Engineer: The target is a Mor transcription activator domain-containing protein from Lewinellaceae: MSDYRKHLVDQFENFLAEEYQQYCSRHETPESLQGIITYIVDRNLIPEMNIKKYTILKEFGPVYEGNNHHKTSAVEVLADRYNLSKRTIWGIIKYYSAQADK

The starting design is an 81-residue minibinder: PSSIIRAVFSFISSVLRAYFESGDFDSEEANDLLSEYILSVLIKLASIGDSSSDEESIQALMDKNYTKFEKDLRKIEKRNS

Predicted complex (target, then binder):
């Protein structure tokens, strides 16, 4: 790993911990494990598309079961829910299905 | 911040270090893997955080997920090299 990336990650960790404490103070909430997720999302530290991909994959099973085990119907529900094309939803599901050894 | 909160940020930092050390940082596959592991661990920790917190159990959860992330990341590197 290059020296500048080493420095970048070290500085990120140091500032992140301090900023989270200040974030909690400003929002008048105690520090908590659940609060870290809220903080990370509020700061846009994870791209919105990756949050959507994760959520879509977790929801697919229940939505699929709730739509008579028809993948096409589940894909349509998810595409509408997340404002994405059906092609994009199919791509997400097929990519992670191919990786999933379970 | 409590020691457990700092440990969570240390985990995020460790995952980022492994990601930047990979030959495939900035690839879509590596970015997806990074986001998946960070989100998965944070969600698991959030579900635990309302019960009695055992720092050793939480650290073990993070350590196991770090090891798996590093393994999966190396698979991506090998496939793309």
């Amino acid at each position: 790993m290059s020296d500048y990336r080493k420095h970048l990650v070290d500085q990120f960790e140091n500032f992140l911990a301090e900023e989270y404490q200040q974030y909690c103070s400003r929002h008048e909430t105690p520090e908590s494990l659940q609060g870290i997720i809220t903080y990370i999302v509020d700061r846009n530290l994870i791209p919105e598309m990756n949050i959507k991909k994760y959520t879509i994959l977790k929801e697919f099973g229940p939505v699929y079961e709730g739509n008579n085990h028809h993948k096409t119907s589940a894909v349509e529900v998810l595409a509408d829910r997340y404002n994405l094309s059906k092609r994009t939803i199919w791509g997400i599901i097929k990519y992670y299905s191919a990786q999933a050894d379970k | 911040p409590s020691s457990i909160i700092r440990a969570v940020f240390s985990f995020i930092s460790s995952v980022l270090r492994a990601y930047f050390e990979s030959g495939d940082f900035d690839s879509e596959e590596a970015n997806d893997l990074l986001s998946e592991y960070i989100l998965s661990v944070l969600i698991k920790l959030a579900s635990i955080g309302d019960s009695s917190s055992d720092e050793e159990s939480i650290q073990a959860l993070m350590d196991k997920n770090y090891t798996k992330f590093e393994k999966d990341l190396r698979k991506i590197e090998k496939r793309n090299s």

Where do they meet?

Analyst: The binder's first helix lies against target Val9, Phe12, Leu16, Tyr20 and Ile36, with polar contacts to target Asp10 and Glu13. Its second helix covers target Leu33, Ile37, Ile46, Ile51 and Tyr54 and reaches target Asn50 and Lys53. These structures, and every gain, loss or unchanged result, are computational estimates rather than measurements.

Engineer: What verdict would you give changing the binder's phenylalanine 9 to tyrosine, glutamate 21 to tyrosine and phenylalanine 25 to methionine?

Analyst: Very unfavourable; predicted binding falls far below the start. Binder Phe9 originally nestles among target Leu16, Ala17, Tyr20 and Ile36, while Glu21 meets target Met1 and Phe25 meets target Arg5. Burying a hydroxyl in that greasy pocket may be costly, but the variant has no reliable placement and the substitutions cannot be separated.

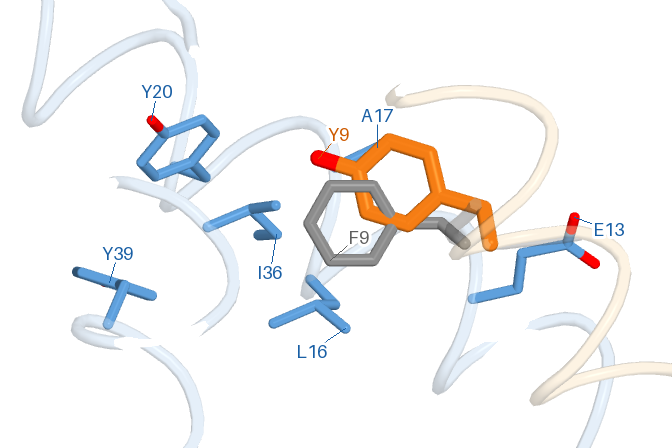
Phenylalanine 9 to tyrosine, with the old side chain gray, the new one orange and target residues including Leu16, Tyr20 and Ile36 blue. Throughout, dashed lines are the polar contacts of just the one model drawn; the description keeps to bonds found in a majority of the models.

Engineer: Do phenylalanine 25 to tryptophan, leucine 45 to phenylalanine and glycine 49 to glutamine weaken or strengthen binding?

Analyst: They weaken it, by prediction. Binder Phe25 starts against target Arg5 and binder Leu45 against target Leu33, which binder Gly49 only grazes. Each replacement is larger, so crowding is plausible, though the new arrangement is too uncertain to confirm it.

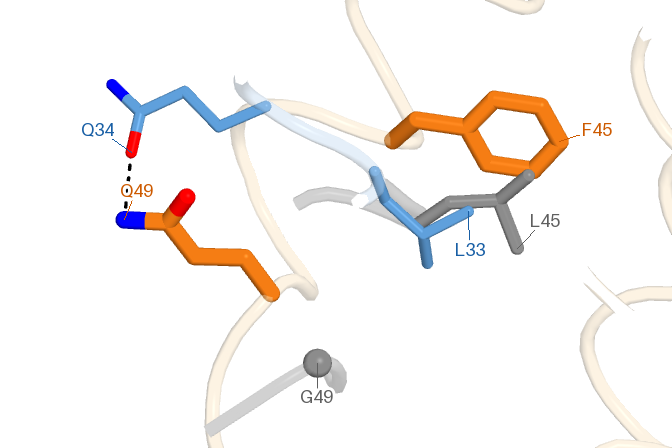
Glycine 49 to glutamine and leucine 45 to phenylalanine, beside target Leu33 and Gln34.

Engineer: How does glutamate 28 to lysine affect recognition of the target?

Analyst: Predicted recognition suffers. Glu28, on the binder's second helix, forms a salt bridge with target Lys53, whereas lysine finds no lasting partner. Reversing the charge probably trades attraction for repulsion.

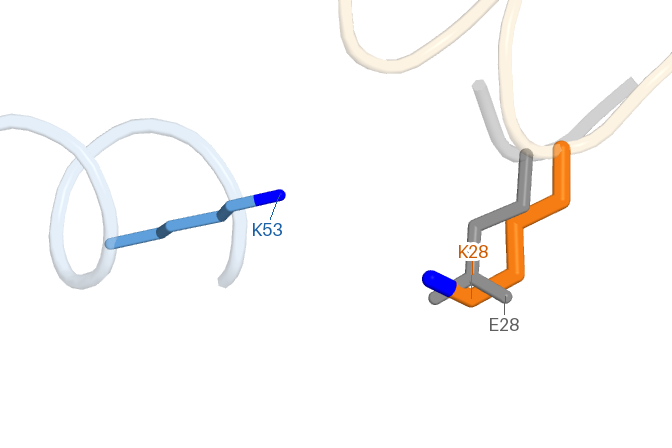
Glutamate 28 to lysine, with target Lys53.

Engineer: What is the verdict on serine 10 to isoleucine, glutamate 21 to arginine and leucine 42 to aspartate?

Analyst: Unfavourable; computed binding drops sharply. Beforehand, binder Ser10 skims target Glu13, Glu21 touches target Met1 and Leu42 rests on target Ile37. No dependable complex emerges afterwards. A carboxylate facing a hydrophobic patch is a likely problem, although the other substitutions may contribute.

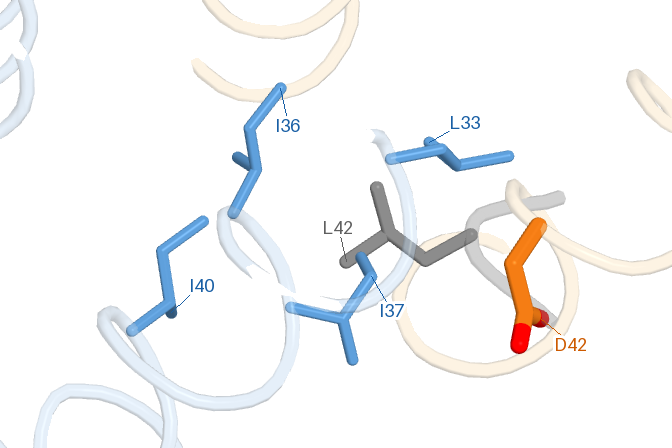
Leucine 42 to aspartate, near target Leu33, Ile36, Ile37 and Ile40.

Engineer: Is binding weaker or stronger with phenylalanine 9 to tryptophan, isoleucine 12 to methionine and leucine 42 to proline?

Analyst: Much weaker, as modelled, and the new contacts are unresolved. Tryptophan may overfill the pocket that holds binder Phe9, and proline may distort the second helix where it meets target Ile37. Binder Ile12 has only marginal contact with target Phe12 and Ile40 to begin with.

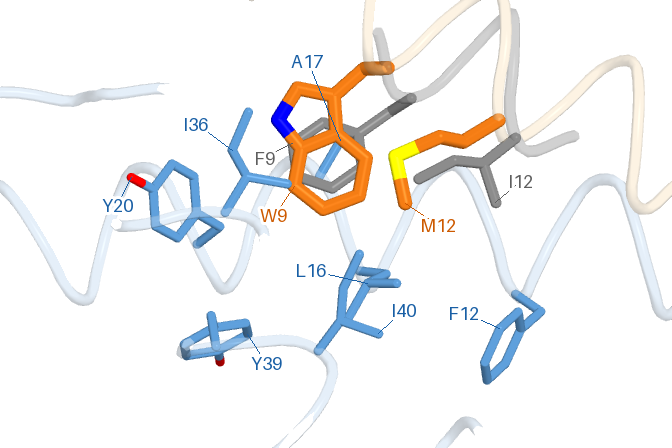
Phenylalanine 9 to tryptophan and isoleucine 12 to methionine, among target Phe12, Leu16, Tyr20 and Ile40.

Engineer: What happens to recognition with isoleucine 4 to valine, aspartate 32 to serine and isoleucine 38 to leucine?

Analyst: It is expected to decline. Binder Asp32 hydrogen-bonds to target Asn50 and Tyr96 and pairs with target Lys53, a salt bridge that neutral serine cannot make. That may matter, but binder Ile4 also touches target Leu33, binder Ile38 brushes target Ile46, and the variant cannot be placed with confidence.

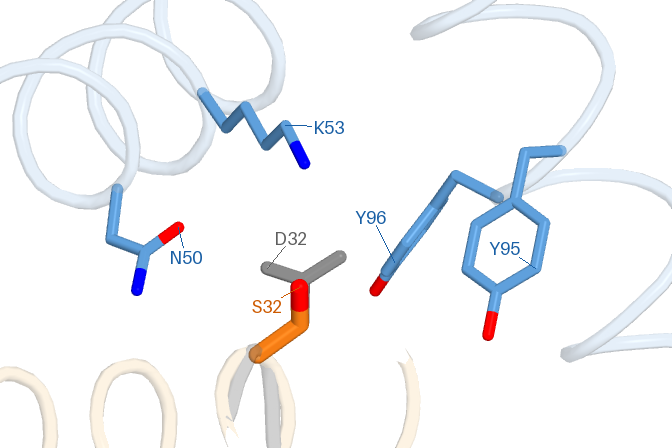
Aspartate 32 to serine, with target Asn50, Lys53, Tyr95 and Tyr96.

Engineer: How would you judge glutamate 21 to glutamine, isoleucine 38 to phenylalanine and glycine 49 to asparagine?

Analyst: Unfavourable; predicted binding goes down, so the start remains the best design so far. Binder Glu21 lies against target Met1, while the other positions scarcely reach target Ile46 and Leu33. With no trustworthy new structure, these contacts do not explain the loss.

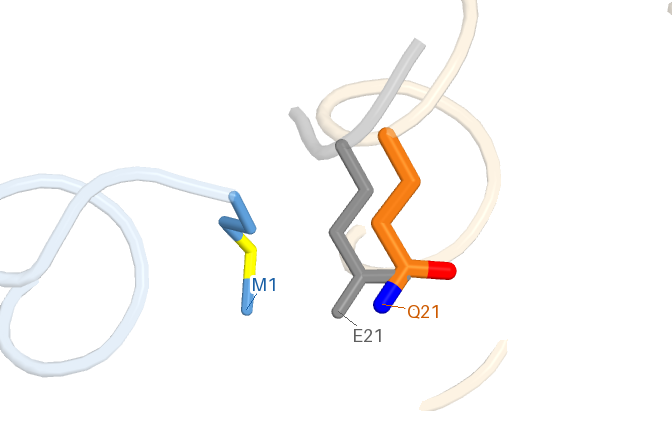
Glutamate 21 to glutamine, beside target Met1.

Engineer: Does serine 35 to tyrosine weaken or strengthen binding?

Analyst: It greatly strengthens predicted binding. Ser35, on the binder's second helix, touches only target Asn50. Tyrosine keeps that contact and extends to target Ile46 and Pro47. Its ring probably covers nonpolar surface that serine cannot reach, outweighing the lost contact between binder Ile4 and target Leu33. This becomes the best design so far, and Tyr35 carries forward.

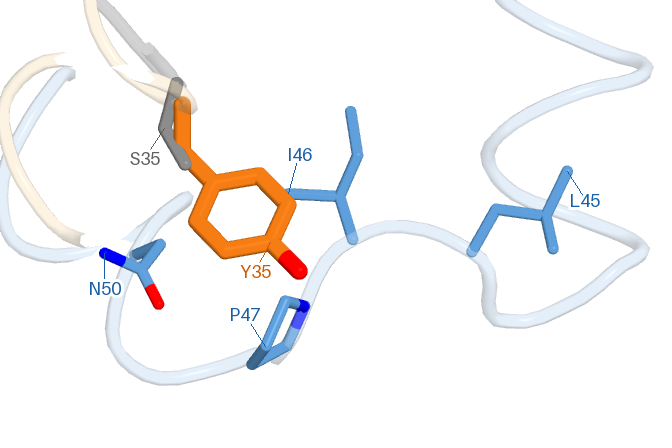
Serine 35 to tyrosine, with target Leu45, Ile46, Pro47 and Asn50.

Engineer: On that background, what does leucine 42 to serine do to recognition?

Analyst: Modelled recognition suffers badly. Binder Leu42 here spans target Ile37 and Ile40, but serine reaches only Ile37. A small polar group likely leaves this hydrophobic patch poorly covered, even though binder Ile4 regains target Leu33.

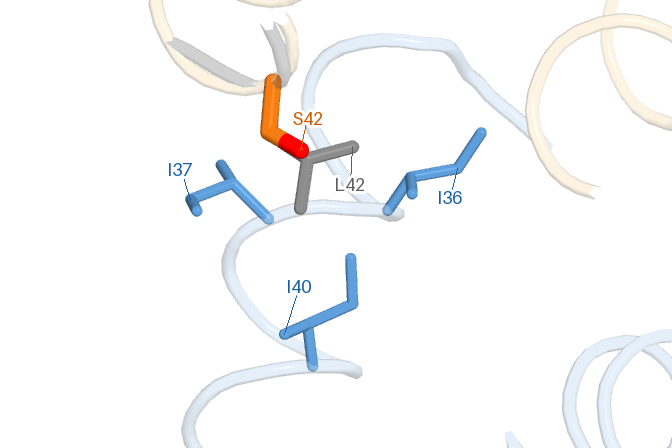
Leucine 42 to serine, near target Ile36, Ile37 and Ile40.

Engineer: What verdict does serine 40 to aspartate get?

Analyst: Neutral; computed binding is about flat, and serine stays. Binder Ser40 already touches target Tyr54. Aspartate adds a hydrogen bond to it and a salt bridge with target Lys58. The cost of stripping water from those groups may cancel the benefit.

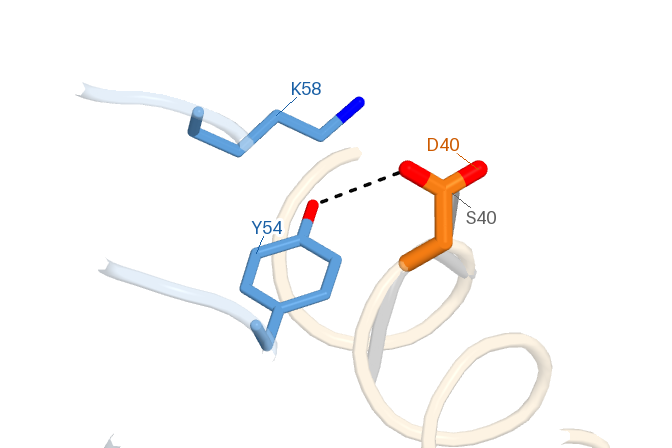
Serine 40 to aspartate, with target Tyr54 and Lys58.

Engineer: Do proline 1 to isoleucine, leucine 16 to phenylalanine and isoleucine 76 to glutamate weaken or strengthen binding?

Analyst: They are predicted to weaken it. Binder position 16 keeps its contacts with target Val9 and Phe12, and position 1 remains peripheral. Glu76, on the binder's third helix, comes just within reach of target Tyr95 and Gln99, while binder Ile5 loses target Glu31. These small shifts offer no clear cause.

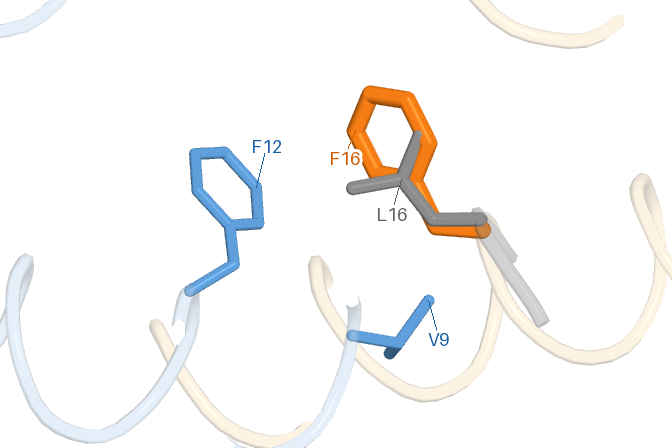
Leucine 16 to phenylalanine in the binder, beside target Val9 and Phe12.

Engineer: How does recognition respond to proline 1 to lysine, phenylalanine 9 to methionine and serine 13 to tyrosine?

Analyst: It deteriorates greatly in the prediction, leaving no credible bound arrangement. Binder Pro1 hardly engages the target, but Phe9 fills its pocket, now including target Tyr39, and Ser13 hydrogen-bonds to target Glu13. Removing the pocket's ring while adding bulk a turn away could unseat the first helix.

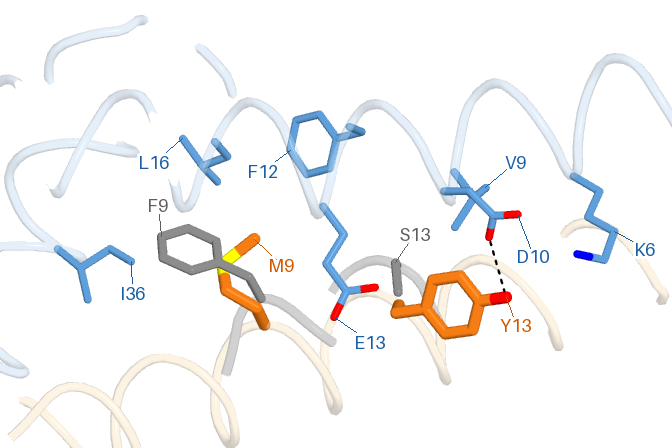
Phenylalanine 9 to methionine and serine 13 to tyrosine, near target Val9, Phe12, Glu13, Leu16 and Ile36.

Engineer: What is your verdict on phenylalanine 9 to isoleucine, glutamate 28 to asparagine and isoleucine 76 to methionine?

Analyst: Unfavourable; expected binding falls. Binder Ile9 keeps target Leu16 and Ala17 and gains Glu13, but gives up Tyr20, Ile36 and Tyr39. Binder Asn28 loses the bridge to target Lys53, and position 76 stays disengaged. Other contacts shift both ways. The emptier pocket and the missing charge are both plausible causes.

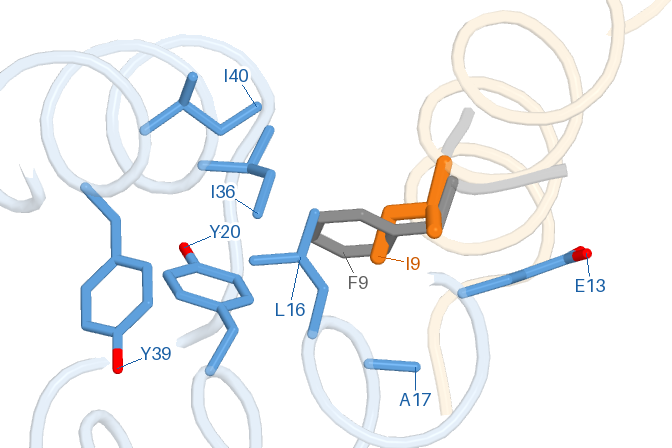
Phenylalanine 9 to isoleucine, among target Glu13, Leu16, Ala17, Tyr20, Ile36 and Tyr39.

Engineer: Does tyrosine 35 to alanine weaken or strengthen binding?

Analyst: It weakens predicted binding severely. Alanine retains target Asn50 but loses Ile46 and Pro47, leaving the same reach as serine. Binder Phe9 also parts from target Tyr39, and binder Glu28 from target Lys53. This supports the idea that covering the target loop matters, and Tyr35 stays.

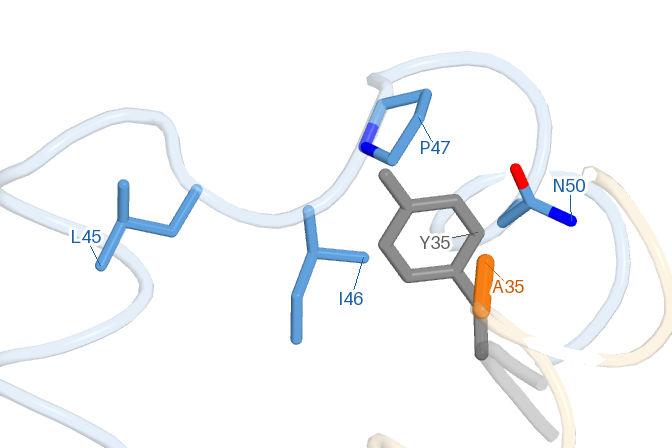
Tyrosine 35 to alanine, with target Ile46, Pro47 and Asn50.

Engineer: What effect do serine 13 to alanine, glutamate 21 to aspartate and glycine 49 to lysine have on recognition?

Analyst: Computed recognition improves. Binder Ala13 still rests on target Glu13 without serine's hydrogen bond, and that glutamate gains a hydrogen bond from binder Ser10 and a salt bridge with binder Arg17. Binder Asp21 hydrogen-bonds to the backbone of target Met1, whereas Glu21 has no stable contact in the Tyr35 design. Binder Lys49 finds no steady partner. Elsewhere, binder Ile4 regains target Leu33, while binder Ile5 loses target Leu33 and Ile36.

The new polar contacts and alanine's preference for helices may help, but no substitution can be credited alone. All three carry forward into the best design so far.

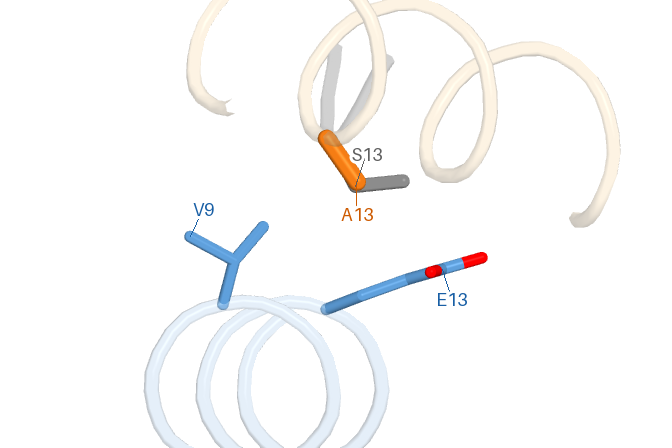
Serine 13 to alanine, beside target Val9 and Glu13.

Engineer: What verdict would you give proline 1 to methionine?

Analyst: Neutral; modelled binding is essentially level, so proline stays. Methionine settles against target Ala17, Gln21 and Glu31, which proline only brushes. Other contacts are traded: binder Ile5 recovers target Leu33 and Ile36, for example, while binder Phe9 loses target Tyr39. The gains and losses may balance.

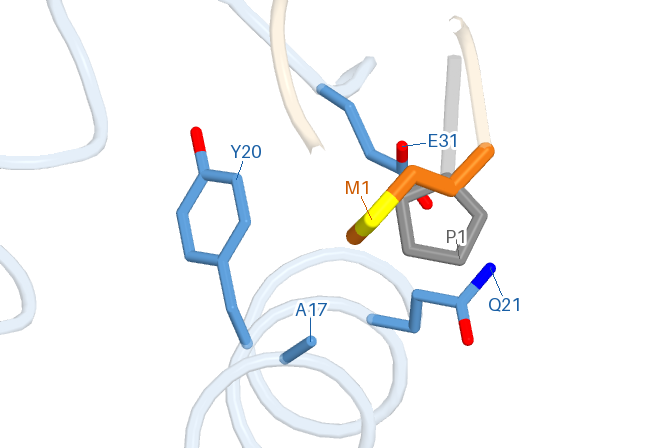
Proline 1 to methionine, near target Ala17, Tyr20, Gln21 and Glu31.

Engineer: Do isoleucine 5 to alanine, phenylalanine 9 to tyrosine and leucine 39 to phenylalanine weaken or strengthen binding?

Analyst: They weaken it greatly, by prediction. Binder Ile5 lies against target Tyr20, Glu31 and Ser32, binder Phe9 occupies its pocket, and binder Leu39 fits among target Ile46, Ile51 and Tyr54. Lost packing, a buried hydroxyl and crowding could each contribute, but the variant's position is too uncertain to tell.

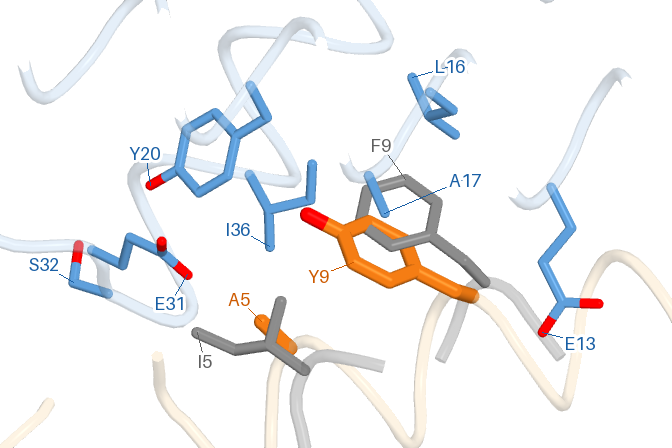
Phenylalanine 9 to tyrosine and isoleucine 5 to alanine, with target Leu16, Tyr20, Glu31, Ser32 and Ile36.

Engineer: Which design is best overall?

Analyst: The one combining serine 35 to tyrosine with serine 13 to alanine, glutamate 21 to aspartate and glycine 49 to lysine. Its predicted binding is far better than the start's, and its interface is modelled with confidence. Its sequence is: PSSIIRAVFSFIASVLRAYFDSGDFDSEEANDLLYEYILSVLIKLASIKDSSSDEESIQALMDKNYTKFEKDLRKIEKRNS

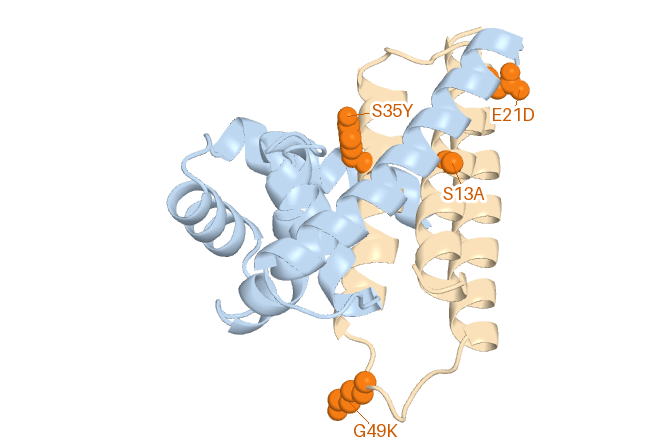
The whole final complex, with the target pale blue, the binder pale orange and side chains that differ from the start as orange spheres.

Engineer: What does this target want from a binder?

Analyst: The clearest evidence concerns the binder's second helix. The predictions favour tyrosine at 35 to cover target Ile46 and Pro47, a hydrophobic leucine at 42 against target Ile37 and Ile40, and a negative charge at 28 facing target Lys53.

Less directly, because these positions change only alongside others, they favour keeping binder Phe9 in the pocket around target Leu16 and Tyr20, binder Leu39 on its hydrophobic patch and binder Asp32 near target Asn50 and Lys53. Binder Ala13, Asp21 and Lys49 are favoured as a set.

They disfavour small side chains at 35, polar ones at 42 and a positive charge at 28, and every variant replacing binder Phe9 fares worse. Extra contacts from aspartate at 40 or methionine at 1 bring no predicted gain.